Target sequence: MAVFKDAEEANGYIGRMFENVVAEPDFVNATQGTGLVLRLNYVEPETTILVDFPAQKVSYGDEAASAGNATVDLYMKCDDAHNFWLGKLNFPVAMAKKKIRMEGSTAKALKLLPLTKPLFAAYEQMLSDDGRTDLLAAS

Starting nanobody (VHH) sequence: EVQLVESGGGLVQPGRSLTLSCAASGRIIRPFKMGWYRQAPGKQRELVAAIRNDGTDYADSVKGRFTISRDNAKNSIYLQMNSLRPEDTALYYCARIFFLDYEPDYWGQGTQVTVSS

In silico complex, binder last:
């Protein structure tokens, strides 16, 4: 069974994780001056999430997909995205196995690396706070 | 759900031109690679042209004669086919090309192009 039933659910967890952190001082400090604008292009279900770190803004769907300012695009199936944000996927291994594809600025994508462990923790905590033990167990 | 609808096919004389259109709905196609494929009778489906934000690719048999383009405002791609030849006769399909395995994951129904006197 797919982890998320539709775009609304995928946005409501993965997108909300980013909404919870884009204005937090640690994330602002880590992304300040980088110009990182991350676009998450998900399938199964279909959705797009844009995280504009300089603007401290998350957008979704057609607005996110139409944006001209994305500096890094990531592509993955939603089930793999869920496991990635739970910290269950090694990024280089997942790329080699074609579970993740990246396009855009390598230099800006490297700015994401220090953020991954805090993001993994934030995602897991958000799921726990929502009582979604079913999503914590998904693989 | 992504839906792709082709139009603009028809019967034309050799040396003439046609423009094919593909309108996408259900998702904005701007972040994705899109392509035109064709299948002649008794042949396998083959890539004709592909387009992404950073460039285009063409099959050798159509290079210089066909031009793929994208209109993001209309969520559409086009294929301008000039100097048509009888061997261009085929059913032409629009497709979204999935980045992870470079195989199409959504297809249109196809539009027929017939080049004959």
């Amino acid at each position: 069974m797919a982890v998320f039933k539709d775009a609304e659910e995928a946005n409501g967890y993965i997108g909300r994780m980013f909404e919870n952190v884009v204005a937090e001082p640690d994330f602002v400090n880590a992304t300040q001056g980088t110009g990182l604008v991350l676009r998450l292009n998900y399938v199964e279900p279909e959705t797009t999430i844009l995280v504009d770190f300089p603007a401290q803004k998350v957008s979704y769907g057609d607005e996110a997909a139409s944006a001209g300012n994305a500096t890094v695009d990531l592509y993955m199936k939603c089930d793999d995205a869920h496991n990635f944000w739970l910290g269950k996927l090694n990024f280089p291994v997942a790329m080699a196995k074609k579970k993740i594809r990246m396009e855009g600025s390598t230099a800006k994508a490297l700015k994401l690396l220090p953020l991954t462990k805090p993001l993994f923790a934030a995602y897991e905590q958000m799921l726990s706070d929502d009582g979604r033990t079913d999503l914590l167990a998904a693989s | 759900e992504v839906q792709l609808v082709e139009s603009g096919g028809g019967l034309v004389q050799p040396g003439r031109s046609l423009t094919l259109s593909c309108a996408a709905s259900g998702r904005i196609i701007r972040p994705f690679k899109m392509g035109w494929y064709r299948q002649a009778p008794g042949k396998q489906r083959e890539l004709v042209a592909a387009i992404r934000n950073d460039g285009t690719d063409y099959a050798d048999s159509v290079k210089g004669r066909f031009t793929i383009s994208r209109d993001n405002a209309k969520n559409s791609i086009y294929l301008q086919m000039n100097s048509l030849r009888p061997e261009d006769t085929a059913l032409y399909y629009c497709a979204r090309i999935f980045f992870l395995d470079y195989e199409p994951d959504y297809w249109g129904q196809g539009t027929q192009v017939t080049v004959s006197s």

The target is an SCP2 domain-containing protein from Actinomycetota. The site lies across its strands, where Val43 and Tyr75 offer nonpolar surface among charged residues such as Arg39, Asp73, Arg101 and Glu103. Target loops contribute Glu46, Lys98 and Lys99, and a helical stretch adds Asp62, Ala65 and Ser66. The nanobody meets this surface chiefly through its first and third binding loops, CDR1 and CDR3. Residues are numbered sequentially along each chain, without an antibody scheme. All structures and effects on binding here are computed, so they are plausible estimates and not measurements.

Each candidate is made from, and compared with, the best design so far, called the baseline.

## Candidate 1: positions 28, 98 and 100

Threonine in place of Ile28, isoleucine in place of Phe98 and proline in place of Leu100 give a poorer predicted binder. In the baseline, Ile28 rests against target Asp62 and Ala65, Phe98 against target Val43 and Lys77, and Leu100 against target Lys99 and Ile100. The candidate cannot be placed reliably on the target, and no single mutation can be blamed.

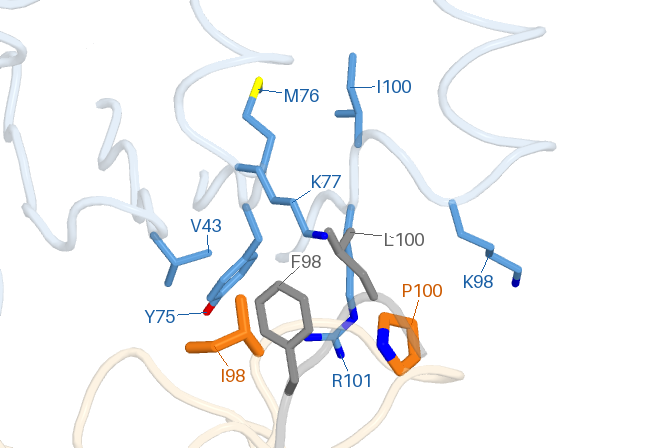
Isoleucine in place of Phe98 and proline in place of Leu100 near target Val43, Lys77 and Ile100, with old side chains gray, new ones orange and target residues blue. In every panel, a dashed line is a polar contact in that particular model; the text goes by what most predictions agree on, which may be fewer bonds.

## Candidate 2: positions 27, 28 and 100

With serine in place of Arg27, arginine in place of Ile28 and serine in place of Leu100, predicted binding is much weaker. Binder Arg27 ordinarily forms a salt bridge with target Glu46 and hydrogen bonds to target Thr48 and the backbone of Tyr42 and Thr47. Serine is probably too short to maintain this network, although the candidate's binding geometry is uncertain.

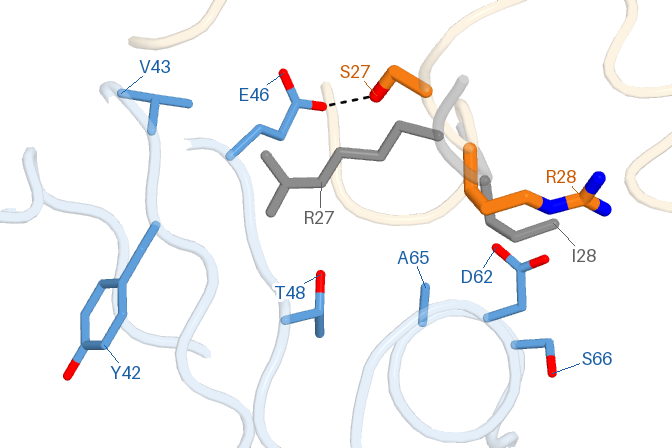
Serine in place of Arg27 and arginine in place of Ile28, with target Glu46, Thr48, Asp62 and Ala65.

## Candidate 3: positions 27, 32 and 52

The combination of lysine in place of Arg27, leucine in place of Phe32 and tyrosine in place of Arg52 is far inferior by the score. Lysine keeps the charge of Arg27 but lacks its broad hydrogen-bonding group. Also at risk are the packing of Phe32 against target Tyr75 and the salt bridge from Arg52 to target Glu103. No dependable pose emerges to show what survives.

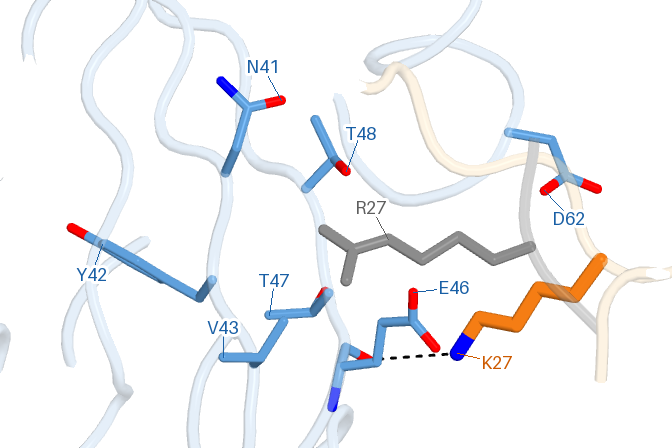
Lysine in place of Arg27, with target Tyr42, Glu46, Thr47 and Thr48.

## Candidate 4: position 100

Glutamine in place of Leu100 is predicted to be tolerated, with essentially no change. The leucine's contacts with target Lys99 and Ile100 give way to a glancing touch on target Arg101, while binder Val2 gains contact with target Glu46. The leucine's packing therefore seems dispensable here. The starting design remains the baseline.

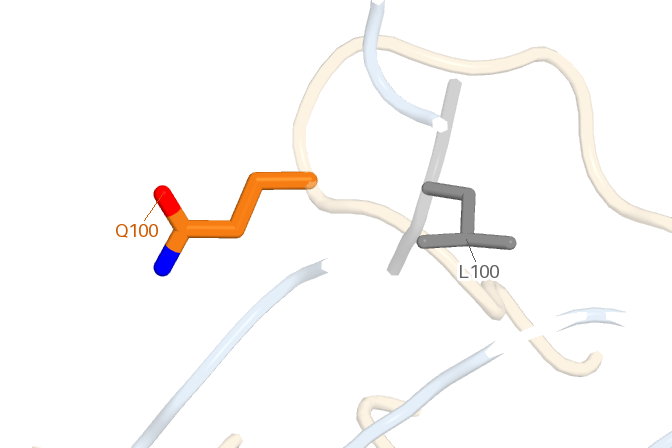
Glutamine in place of Leu100, with the old binder laid onto the new pose and no target residue near enough to draw.

## Candidate 5: positions 27 and 104

Serine in place of Arg27 with alanine in place of Pro104 is predicted to be damaging. Binder Pro104 has no consistent contact with the target, so loss of the arginine's network around target Glu46 is the more direct explanation. The proline may also shape CDR3, however, and the modelled complex is too uncertain to separate these effects.

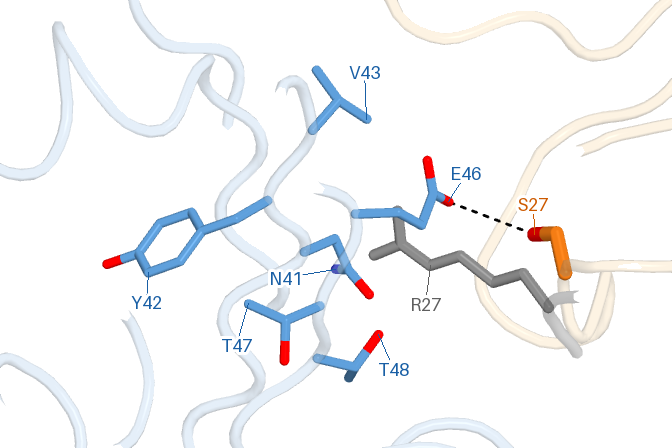
Serine in place of Arg27, with target Tyr42, Glu46 and Thr47.

## Candidate 6: positions 31 and 102

A nanobody with tryptophan in place of Pro31 and glutamine in place of Tyr102 is predicted to bind far more weakly. Pro31 lies against target Ala65 and makes a backbone hydrogen bond to target Tyr75, whereas Tyr102 only grazes target Arg101. A bulky indole could crowd the proline's space or alter CDR1, but there is no trustworthy pose to confirm this.

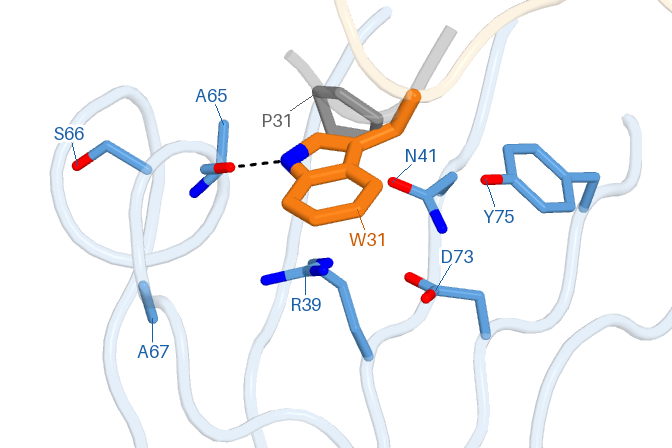
Tryptophan in place of Pro31, with target Arg39, Ala65, Asp73 and Tyr75.

## Candidate 7: position 33

Isoleucine in place of Lys33 makes predicted binding much stronger. This CDR1 lysine has no stable partner on the target, whereas isoleucine packs against target Arg101. The mutation plausibly helps twice, removing a positive charge near the arginine and giving it a nonpolar surface to lie on.

Elsewhere, binder Phe98 gains contact with target Asn41. The improvement comes despite lost hydrogen bonds from binder Arg27 and Pro31, and despite binder Arg30 and Asp54 approaching like charges, target Arg39 and Glu103 respectively. This candidate becomes the baseline.

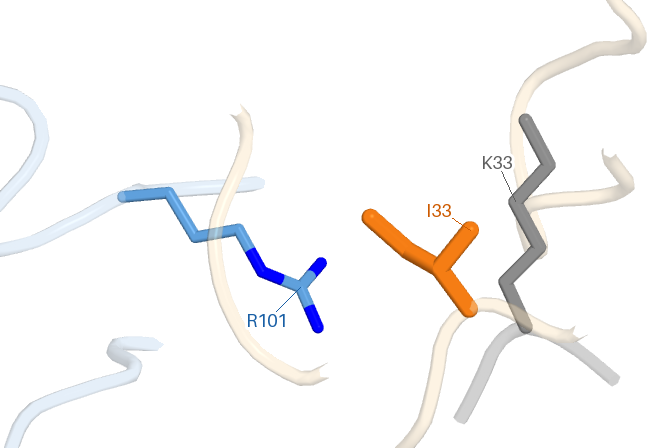
Isoleucine in place of Lys33, with target Arg101.

## Candidate 8: position 101

Glutamate in place of binder Asp101 is inferior by the score. The aspartate only brushes target Lys98, while the longer glutamate packs against it and forms a salt bridge. Meanwhile binder Phe98, Phe99 and Leu100 lose contact with target Tyr42, Lys77 and Arg101 respectively, though other contacts form. The rearrangement may cost more than the salt bridge returns, but the contacts do not settle this.

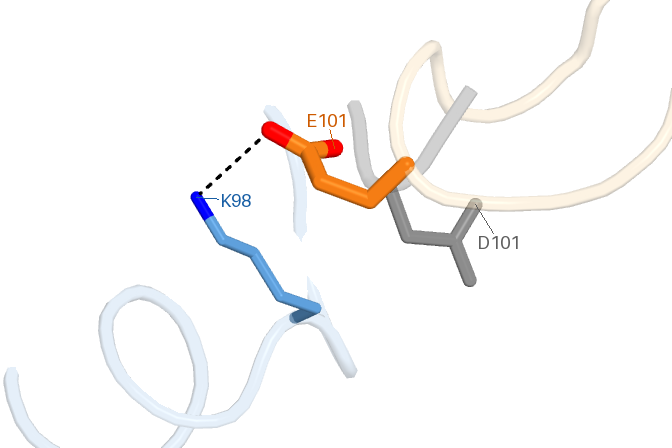
Glutamate in place of Asp101, with target Lys98.

## Candidate 9: positions 30 and 98

Serine in place of Arg30 and leucine in place of Phe98 yield a better predicted binder. Serine scarcely touches target Ala65, but it removes a positive charge from beside target Arg39. Leucine keeps the phenylalanine's packing on target Val43 and Tyr75 and its backbone hydrogen bond to target Arg101, while giving up target Asn41, Tyr42 and Met76. Binder Arg27 also gains hydrogen bonds to the target backbone at Tyr42 and Thr47. Both mutations join Ile33 in the baseline.

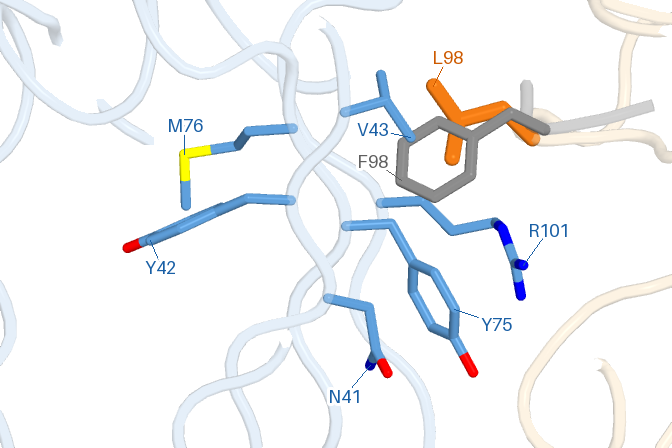
Leucine in place of Phe98, with target Asn41, Val43, Tyr75 and Arg101.

## Candidate 10: position 98

Phenylalanine in place of Leu98, a single reversal, is predicted to be very damaging. The ring adds target Met76 to the leucine's contacts, but binder Ile33 and Leu100 both lose their packing on target Arg101, and binder Phe99 leaves target Lys99. With these neighbours, the larger side chain appears to fit at the expense of the surrounding interface.

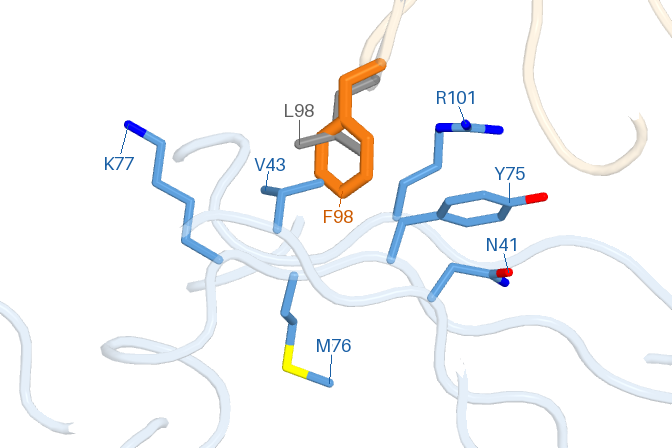
Phenylalanine in place of Leu98, with target Val43, Tyr75, Met76 and Arg101.

## Candidate 11: positions 27 and 100

With serine in place of Arg27 and isoleucine in place of Leu100, the candidate is far inferior by the score. The first mutation removes the charge that pairs with target Glu46, and the second alters the branching of a side chain resting on target Arg101. The first is chemically more drastic, but the model finds no convincing placement to show their effects.

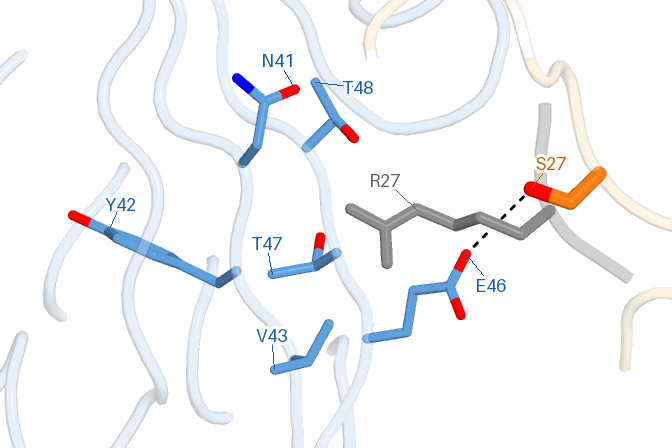
Serine in place of Arg27, with target Tyr42, Glu46 and Thr48.

## Candidate 12: position 30

Arginine in place of Ser30 makes predicted binding weaker. Where serine hardly meets the target, arginine lies against target Ser66 and hydrogen bonds to its backbone, so the contacts alone do not explain the result. The cost of immobilising a long side chain, or of positive charge in the region of target Arg39, may be responsible. Ser30 stays.

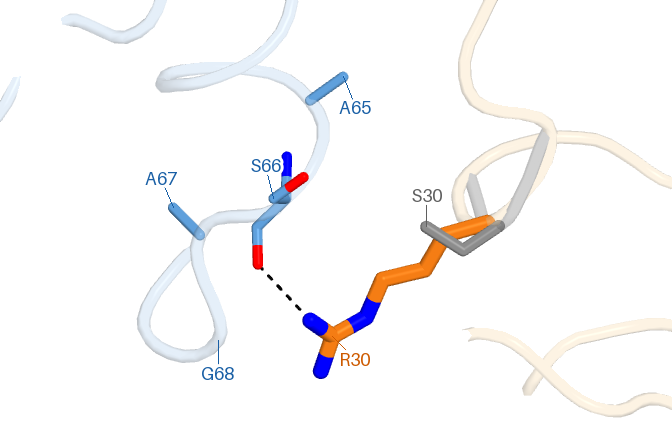
Arginine in place of Ser30, with target Ala65, Ser66, Ala67 and Gly68.

## Candidate 13: positions 27, 28 and 100

Serine in place of Arg27, threonine in place of Ile28 and aspartate in place of Leu100 produce a much poorer predicted binder. Thr28 hydrogen bonds to target Asp62, and Asp100 forms a salt bridge with target Arg101. Ser27, however, retains only a faint contact with target Glu46. The new polar pairs apparently cannot make up for the arginine's network, and they may carry costs of their own.

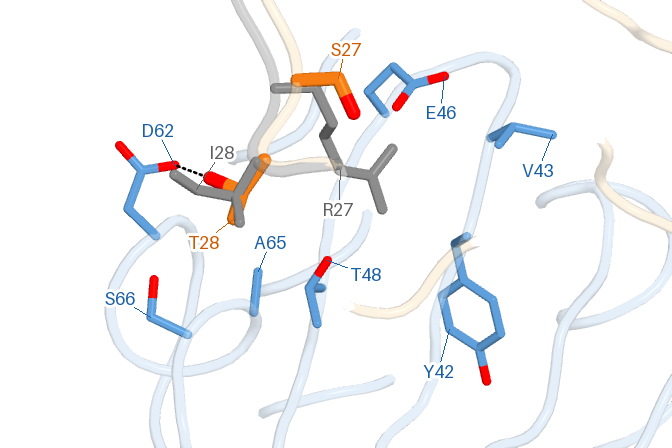
Serine in place of Arg27 and threonine in place of Ile28, with target Glu46, Asp62 and Ala65.

## Candidate 14: position 96

With lysine in place of Arg96, the nanobody is predicted to bind much more weakly. This CDR3 arginine forms a salt bridge with target Glu46, and the lysine variant has no well-defined pose. Since the charge is unchanged, arginine's reach or its flat, hydrogen-bonding guanidinium group probably matters.

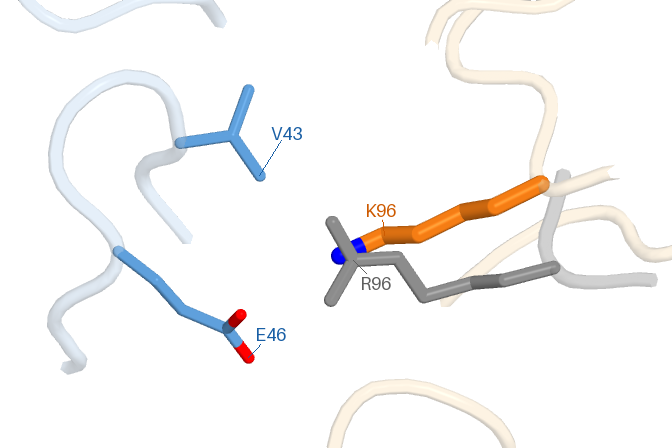
Lysine in place of Arg96, with target Val43 and Glu46.

## Candidate 15: positions 98 and 105

Tyrosine in place of Leu98 together with leucine in place of Asp105 is predicted to be severely damaging. Leu98 sits on target Val43 and Tyr75, while Asp105 only skims that valine. Tyrosine would bring bulk and a hydroxyl group to this patch, and losing the aspartate could disturb CDR3. Both ideas are tentative, since the candidate's position on the target is unresolved.

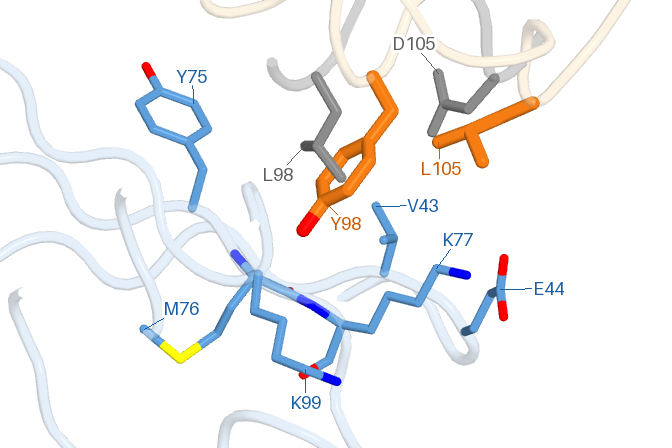
Tyrosine in place of Leu98 and leucine in place of Asp105, with target Val43, Tyr75 and Lys77.

## Candidate 16: position 27

Serine in place of Arg27, now alone, leaves predicted binding far weaker. Serine manages a hydrogen bond to target Glu46, but the salt bridge and the bonds to target Tyr42, Thr47 and Thr48 disappear, as does binder Val2's contact with the glutamate. This suggests that the same mutation contributes to the losses in the earlier candidates carrying it.

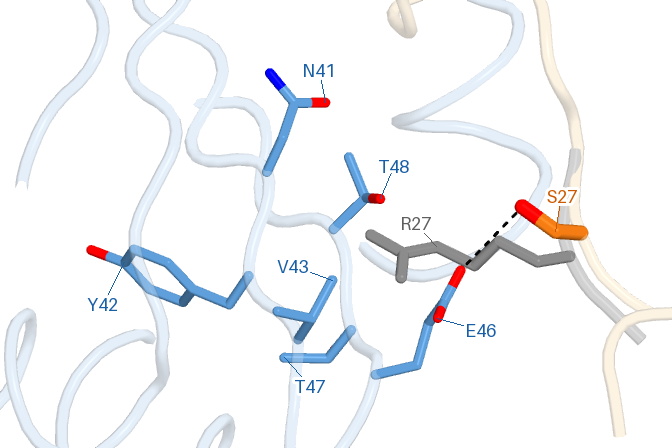
Serine in place of Arg27, with target Tyr42, Glu46, Thr47 and Thr48.

## Candidate 17: positions 53, 98 and 99

Arginine in place of Asn53, phenylalanine in place of Leu98 and leucine in place of Phe99 are together predicted to be advantageous. In CDR2, Asn53 makes only marginal contact with target Glu103. Arg53 forms a salt bridge with target Asp73 and hydrogen bonds to target Asn41, Tyr75 and the backbone of Ala65, although it also lies against the like charge of target Arg39.

The nanobody shifts on the site. Phe98 spreads over target Asn41, Tyr42, Val43, Tyr75 and Met76, and Leu99 touches target Tyr75 and Lys99, where Phe99 runs along target Lys98 to Arg101. Binder Ser30 and Pro31 gain hydrogen bonds, while Arg27 loses those to the target backbone. The new pose or the smaller neighbour may explain why Phe98 is accommodated here, unlike in candidate 10, but no mutation can be credited alone. All three enter the baseline.

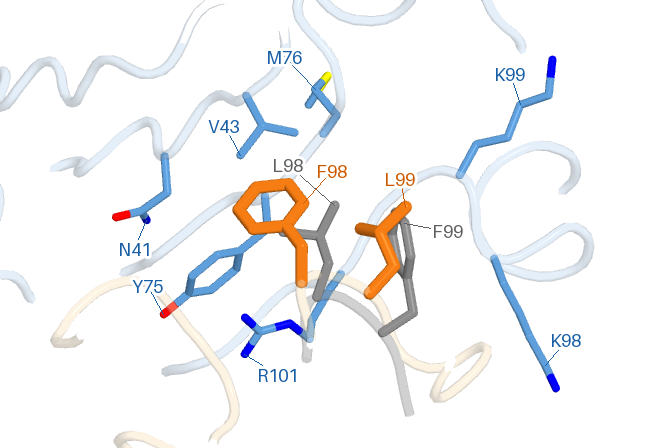
Phenylalanine in place of Leu98 and leucine in place of Phe99, with target Val43, Tyr75, Lys99 and Arg101.

## Candidate 18: positions 28, 33 and 98

Threonine in place of Ile28, glutamate in place of Ile33 and leucine in place of Phe98 give a far poorer predicted binder. Thr28 hydrogen bonds to target Asp62, but Glu33 loses the packing on target Arg101 and, despite its opposite charge, forms no lasting contact. Leu98 keeps only target Val43. The pose moves, and binder Arg53 loses its hydrogen bond to target Asn41. Reduced nonpolar packing is a likely cause, and the baseline stands.

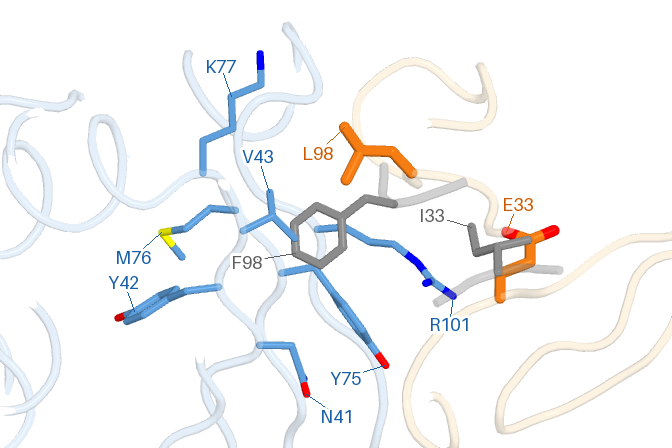
Leucine in place of Phe98 and glutamate in place of Ile33, with target Val43, Tyr75 and Arg101.

## The resulting design

Candidate 17 is the best overall, far superior to the start by the score and with a confidently predicted interface. It differs from the start by Ser30, Ile33, Arg53 and Leu99.

Final sequence: EVQLVESGGGLVQPGRSLTLSCAASGRIISPFIMGWYRQAPGKQRELVAAIRRDGTDYADSVKGRFTISRDNAKNSIYLQMNSLRPEDTALYYCARIFLLDYEPDYWGQGTQVTVSS

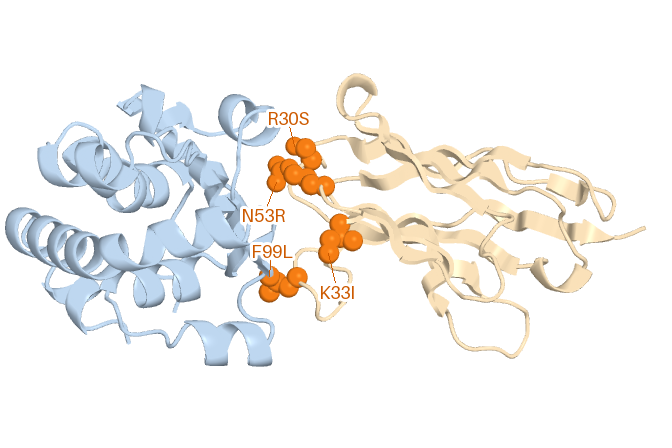
The whole final complex, with the target pale blue, the binder pale orange and side chains that differ from the start as orange spheres.

The predictions favor arginines at binder positions 27 and 96, both paired with target Glu46; serine at the first and even lysine at the second are poor substitutes. They favor nonpolar isoleucine at position 33 against target Arg101, and serine over arginine at position 30. Position 98 calls for a hydrophobic side chain on target Val43 and Tyr75, sized to its context: leucine alongside binder Asn53 and Phe99, but phenylalanine in the best combination, where Leu99 is its neighbour and Arg53 reaches target Asp73.

The predictions argue against charge at position 33 and, less certainly because other mutations accompany them, against tryptophan at 31 and tyrosine at 98. They also discourage adding polar contacts for their own sake: on this surface, a new salt bridge or hydrogen bond does not reliably strengthen predicted binding, particularly when the arginine anchors or the central packing are disturbed.